Minibinder variants against an HTH hxlR-type protein

The target is an HTH hxlR-type domain-containing protein from Actinomycetes.

Target sequence: MSGQRTYRQNCGLARALDVLGERWTILVVRELCMGPRRYKDLLEALPGIGTNMLAARLKTLESSKVIRSVVLPQPASTRAYELTDLGAKLRPILGQLGVWGFQLDVPIDDDAESRASWLMQAMLATADPAEAAALDAIVEVRAGTELMWIKADSGGVDLRCGTAGVGPDLVIDTDLPTFIALAFGGLSPTQAVKNGALRVGGNRKLLSKFFHAFRIRRPSSH

Starting binder sequence: TRLRLSPENSKEAIRIYMRAMYAGWGLGDDAERERLRDAGNDLRARVMRPQLREYRRERRRRGL

Here is the predicted structure of the unmutated complex.
Amino acid sequence: MSGQRTYRQNCGLARALDVLGERWTILVVRELCMGPRRYKDLLEALPGIGTNMLAARLKTLESSKVIRSVVLPQPASTRAYELTDLGAKLRPILGQLGVWGFQLDVPIDDDAESRASWLMQAMLATADPAEAAALDAIVEVRAGTELMWIKADSGGVDLRCGTAGVGPDLVIDTDLPTFIALAFGGLSPTQAVKNGALRVGGNRKLLSKFFHAFRIRRPSSH
Amino acid sequence: TRLRLSPENSKEAIRIYMRAMYAGWGLGDDAERERLRDAGNDLRARVMRPQLREYRRERRRRGL
Repeated sequence: MSGQRTYRQNCGLARALDVLGERWTILVVRELCMGPRRYKDLLEALPGIGTNMLAARLKTLESSKVIRSVVLPQPASTRAYELTDLGAKLRPILGQLGVWGFQLDVPIDDDAESRASWLMQAMLATADPAEAAALDAIVEVRAGTELMWIKADSGGVDLRCGTAGVGPDLVIDTDLPTFIALAFGGLSPTQAVKNGALRVGGNRKLLSKFFHAFRIRRPSSH
Repeated sequence: TRLRLSPENSKEAIRIYMRAMYAGWGLGDDAERERLRDAGNDLRARVMRPQLREYRRERRRRGL
């Protein structure tokens, strides 16, 4: 009761905010959109969140069946959290909220943290569904210190932290500033390879197709 | 092997490219986006000039 307030309104949005409306909660869900995360992984992903606050947010999300605890077999029986089927429905919703957030006319904080995983979620949110499906591939991305993979086919798009479980069709190795430039279409993937900013493994024909399908697009004005 | 920026140059490039990415959204300016994109690309080219010359030589040697 004391750690969770309600608006006491019979409204789907108000009910959602009763669970998601506290500071940090939506960002915790954002991190879990990339697969199971340990408590310590969540702390590292959310600098400035206190341990008591993270625990409270996880308790609320778990009691509302948005997330659940799991035991990962590796490394060595580690406890983690993951989205439930209900929680996973938030993934496209958070993507659209992020797209809306890009449109805000607020000063850019040059000292704010940037991460490739957050950028990848924006890329997914603005991807053309037909072009994403046509990729029909698993792409592994290393951008700076971050490692993730995306599977895009007719069944949809899936984004995960870590290495792909089956050998990927395309491997991209770059740094964060180059990845940002590629993501918004400010740098040609071919030129990035030629200039040594980007290294590619696997099926190189997928490289330009990947960034074309998943470049961050401005919302249509009409 | 790909070329690497120092931590300081990487942070500056990130600042420039993030500003370029937001330029042109909503109330942004497409010309400012292009100027900032070019500034980021020029920063990388300038600070990597010695290594880039060797990198390009190696690619030509391999027929890439």

All structures and binding changes described here are computed predictions, not experimental observations.

The first candidate changes the binder's alanine 13 to isoleucine, arginine 15 to leucine and arginine 44 to glutamate. In this model, the edits appear to leave it far worse at binding. Originally, Ala13 touches target Pro177, while Arg15 and Arg44 form salt bridges with target Asp110 and Asp175. The candidate cannot be placed reliably, so repulsion between Glu44 and Asp175 is only one possible cause. The starting binder remains the parent sequence, on which further edits are made.

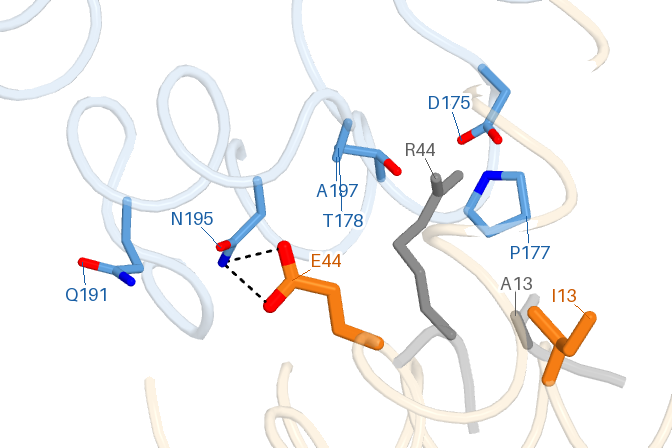
Arginine 44 to glutamate and alanine 13 to isoleucine near target Asp175, Pro177 and Thr178, with old side chains gray, new ones orange and target residues blue. Each close-up shows one of several predicted models, with close polar atoms joined by dashes; only those that persist from model to model count as bonds in the text.

The next candidate changes glycine 26 to valine, in the binder's first helix. Its modelled complex is likely much tighter than that of the parent sequence. Glycine makes no lasting contact, whereas valine rests against target Gln103, Leu104 and Asp105, and binder Tyr22 gains a hydrogen bond to Asp105. A compact nonpolar side chain probably covers surface that glycine leaves bare. Val26 is carried forward.

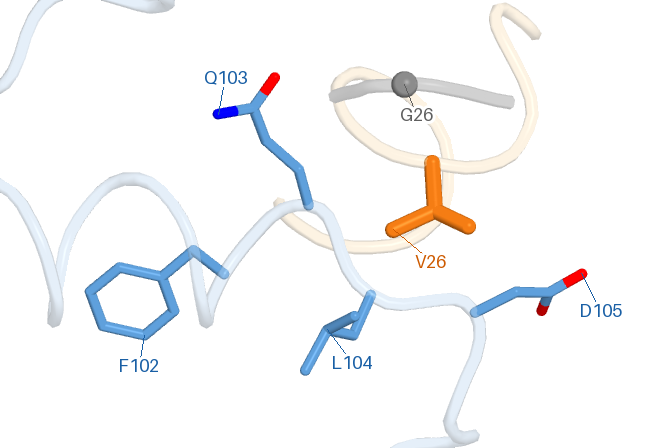
Glycine 26 to valine beside target Gln103, Leu104 and Asp105.

Changing valine 26 to glutamate has a strongly negative predicted effect on binding. Glutamate still touches target Leu104 and hydrogen-bonds to the backbone of Asp105, but both it and binder Trp25 lose contact with target Gln103. Its negative charge also sits near that of Asp105, which may cost more than the hydrogen bond returns.

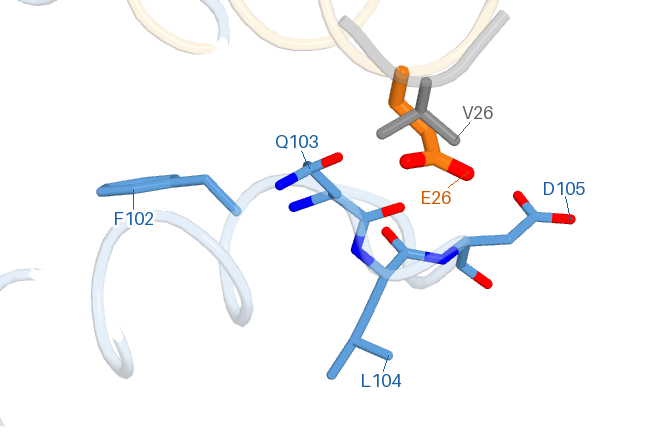
Valine 26 to glutamate beside target Gln103, Leu104 and Asp105.

Were the binder to change leucine 3 to isoleucine, serine 10 to aspartate and leucine 52 to arginine, the predicted result would be a large loss of binding. Positions 3 and 52 keep their contacts with target Gly196 and Asn195, respectively. Asp10 lies more fully against target Pro177 than serine does, but approaches the acidic Asp175. Repulsion is plausible, though that edit is not tested alone.

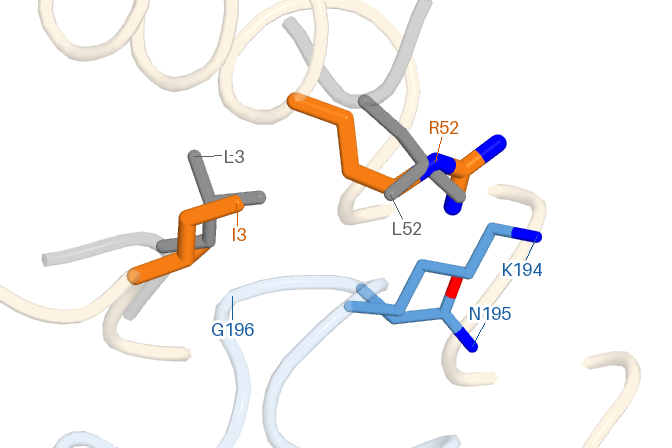
Leucine 3 to isoleucine and leucine 52 to arginine near target Asn195 and Gly196.

Once tryptophan 25 is changed to phenylalanine, the design is predicted to become a weaker binder. Tryptophan spans target Val99, Phe102, Gln103, Phe184 and the loop from Ile216 to Pro219. Phenylalanine reaches only Ile216 through Arg218, adding a backbone hydrogen bond to the latter. The smaller ring seems unable to bridge both sides of this pocket.

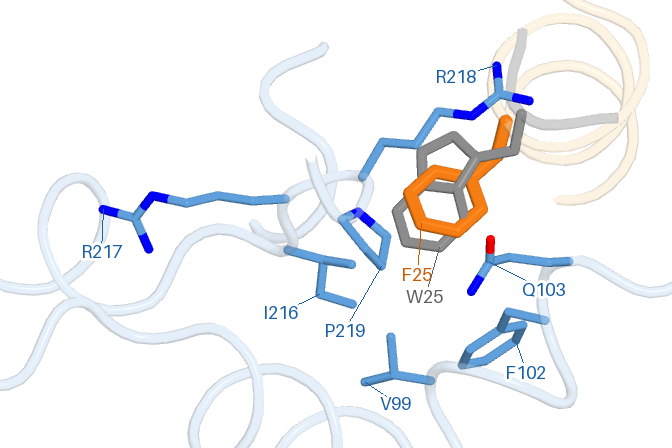
Tryptophan 25 to phenylalanine among target Val99, Phe102, Ile216 and Arg218.

One would expect the candidate changing isoleucine 14 to phenylalanine to bind far more weakly than the parent sequence. Both side chains meet target Leu176, Pro177 and Ile180 from the first helix, and the ring also reaches Ser114. Lost contacts do not explain the result; the ring may be too bulky for this nonpolar patch.

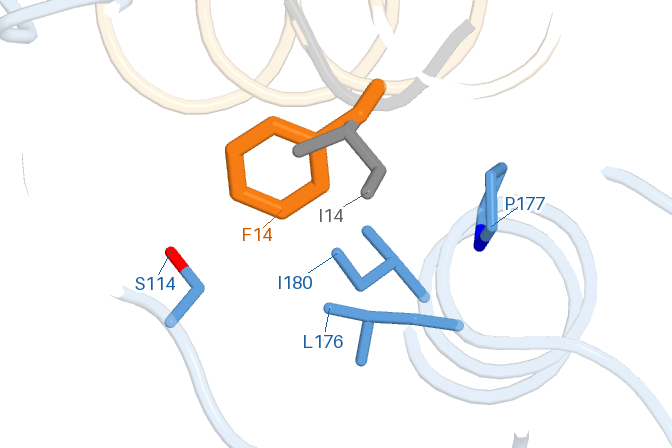
Isoleucine 14 to phenylalanine near target Ser114, Leu176, Pro177 and Ile180.

In this model, changing leucine 3 to isoleucine alone appears to leave the binder worse at binding. This loop residue goes from resting on target Gly196 to merely grazing it, and binder Asn41 loses a hydrogen bond to the backbone of target Gly186. Branching closer to the backbone may fit less well here.

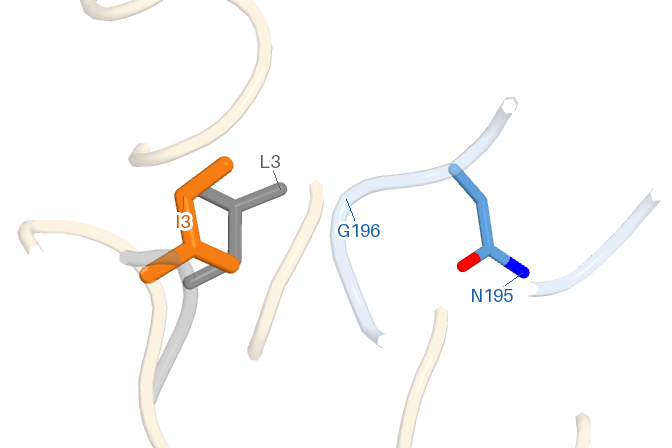
Leucine 3 to isoleucine beside target Asn195 and Gly196.

Another candidate changes methionine 18 to alanine, arginine 37 to asparagine and arginine 44 to methionine. Its modelled complex is likely tighter than that of the parent sequence. Ala18 still touches target Ile108, and Asn37 stays on target Gly186 without arginine's hydrogen bond to Gly185. In the second helix, position 44 trades its salt bridge with target Asp175 and hydrogen bond to Thr178 for contact with Pro177, while binder Leu5 settles onto Asp175 and Pro177. Nonpolar packing may suit this patch better, although no single edit can be credited. All three are carried forward.

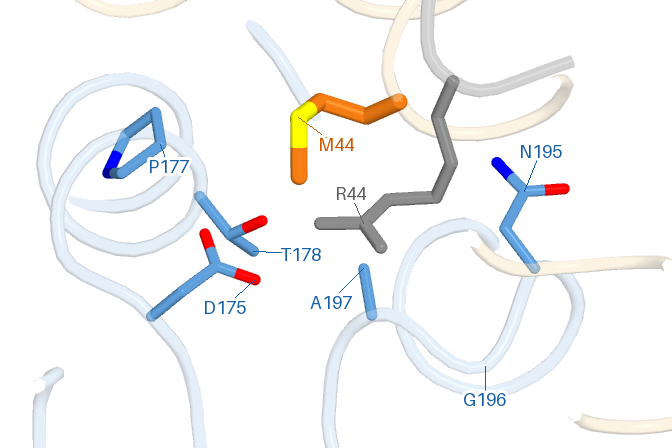
Arginine 44 to methionine near target Asp175, Pro177 and Thr178.

The predicted effect of changing arginine 4 to glutamate, isoleucine 14 to serine and methionine 44 to leucine is roughly neutral. Position 4 has no stable contact either way, and Ser14 only brushes the patch that isoleucine covers. Position 44 shifts from target Pro177 to Thr178, while binder Leu3 gains a backbone hydrogen bond to target Arg199 and binder Tyr17 reaches target Ile180. Gains and losses may cancel, and the parent sequence stays.

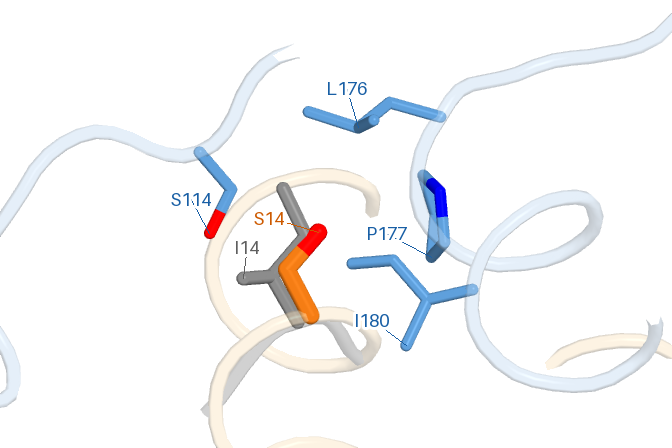
Isoleucine 14 to serine near target Leu176, Pro177 and Ile180.

Once methionine 21 is changed to isoleucine, arginine 33 to glutamine and methionine 44 to isoleucine, the design is predicted to become a tighter binder. Ile21 keeps target Phe184 but gives up Phe102, Gln33 just reaches target Arg218, and Ile44 sits on target Thr178 instead of Pro177. The backbones of binder Leu3 and Leu5 gain hydrogen bonds to target Arg199 and Asp175, so a better-anchored loop may contribute. The three edits enter the parent sequence together.

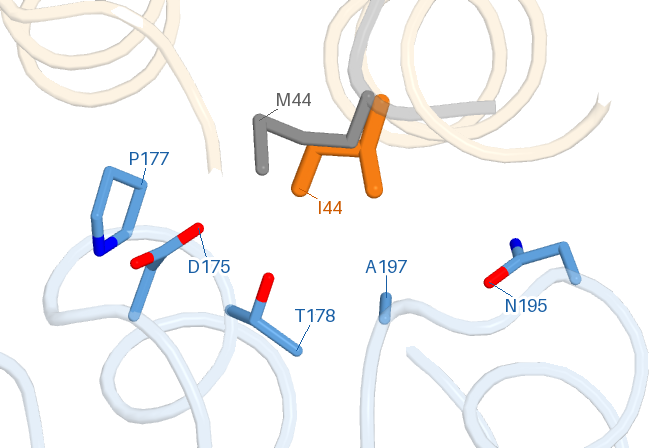
Methionine 44 to isoleucine near target Asp175, Pro177 and Thr178.

Were the binder to change arginine 15 to lysine, valine 26 to asparagine and isoleucine 44 to methionine, the expected result would be a loss of binding. Lys15 keeps the contact with target Asp110. Asn26 replaces valine's packing with hydrogen bonds to the target backbone from Phe102 to Leu104, which may not repay the cost of shedding water. Met44 only skims target Thr178, and the hydrogen bonds from binder Leu3 and Leu5 disappear.

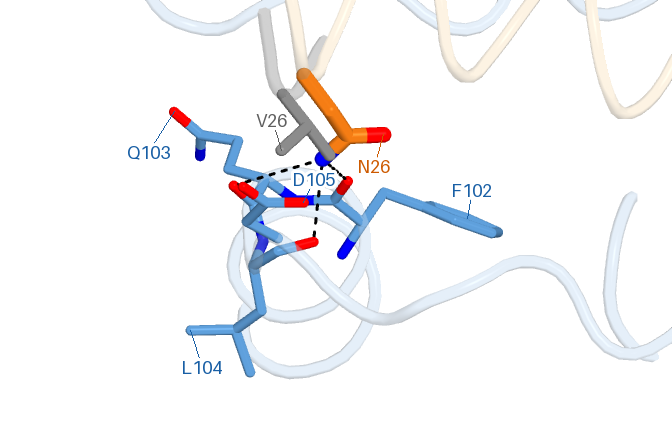
Valine 26 to asparagine beside target Phe102, Gln103 and Leu104.

One would expect the candidate changing alanine 18 to valine to bind about as tightly as the parent sequence. Either residue scarcely reaches target Ile108, so the extra bulk seems to add little. A salt bridge appears between binder Arg4 and target Asp173 without evident benefit, and Ala18 stays.

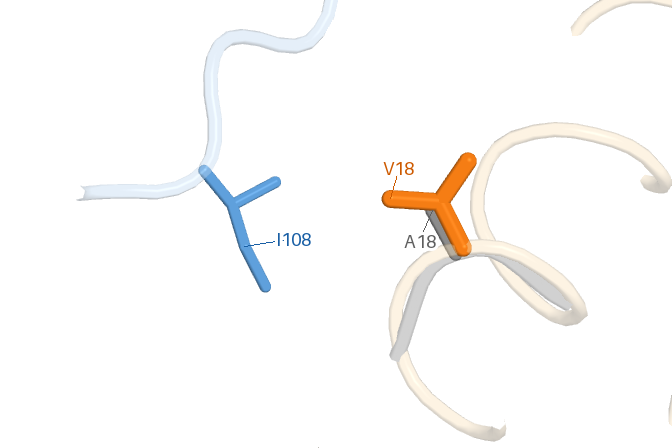
Alanine 18 to valine beside target Ile108.

In this model, changing isoleucine 44 to leucine, methionine 48 to tyrosine and arginine 49 to glutamate appears to leave binding much as it is. All three second-helix positions keep their partners, with Tyr48 adding a hydrogen bond to target Asp175 and Glu49 a backbone one to target Asn195. Losing the hydrogen bonds from binder Leu3 and Leu5 may offset these gains. The edits are not kept.

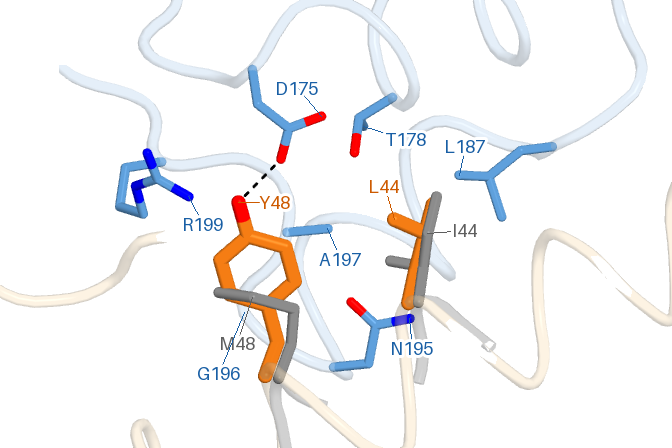
Methionine 48 to tyrosine and isoleucine 44 to leucine near target Asp175, Thr178 and Ala197.

A further candidate changes lysine 11 to tyrosine, arginine 15 to lysine and isoleucine 44 to alanine. Its modelled complex is likely looser than that of the parent sequence. Tyr11 replaces a salt bridge to target Asp111 with a hydrogen bond, while Lys15 stays on target Asp110. Ala44 falls short of target Thr178. Either the lost charge pair or the lost packing could be responsible.

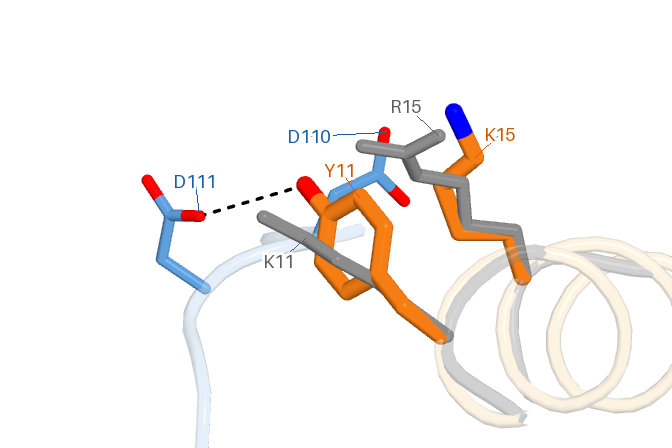
Lysine 11 to tyrosine and arginine 15 to lysine beside target Asp110 and Asp111.

Changing tyrosine 17 to isoleucine, arginine 19 to tyrosine and alanine 45 to glutamine has a strongly negative predicted effect. Ile17 keeps target Pro177 but exchanges Ala181 for Ile180. Tyr19 stays on target Ile108 without arginine's salt bridge to Asp110. Gln45 leans further onto target Asn195, and binder Ile44 leaves target Thr178. Removing a positive charge beside the acidic loop may matter, but the edits are not separated.

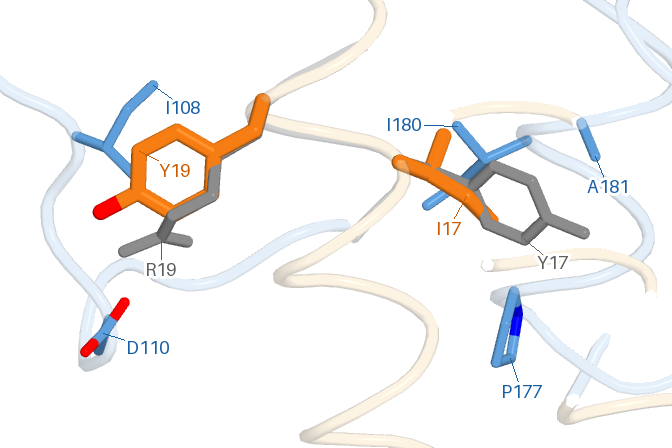
Tyrosine 17 to isoleucine and arginine 19 to tyrosine near target Ile108, Asp110, Pro177 and Ile180.

The best design overall carries Ala18, Ile21, Val26, Gln33, Asn37 and Ile44. It is predicted to bind far better than the starting binder, with a confidently modelled interface.

Final binder sequence: TRLRLSPENSKEAIRIYARAIYAGWVLGDDAEQERLNDAGNDLIARVMRPQLREYRRERRRRGL

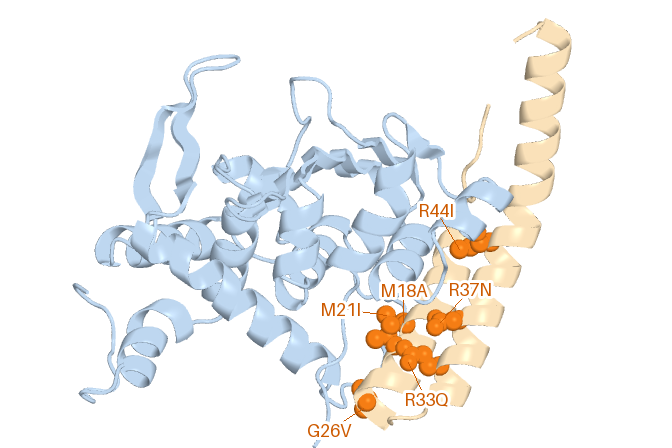
The final complex, with the target pale blue, the binder pale orange and side chains that differ from the start as orange spheres.

Against this target, the predictions favor a binder whose first helix offers tryptophan at 25 to span the pocket between target Phe102 and Arg218, and a compact nonpolar residue at 26 against target Leu104. Isoleucine suits position 14, although serine is tolerated alongside other edits. Evidence from combined edits also favors isoleucine or perhaps leucine at 44 on target Thr178, tyrosine at 17, and positive residues at 11 and 19 facing target Asp111 and Asp110. Leucine is preferred at binder loop position 3. The predictions argue against glycine or polar residues at 26, a smaller ring at 25, a bulky ring at 14, and acidic side chains close to target Asp105 or, less certainly, Asp175.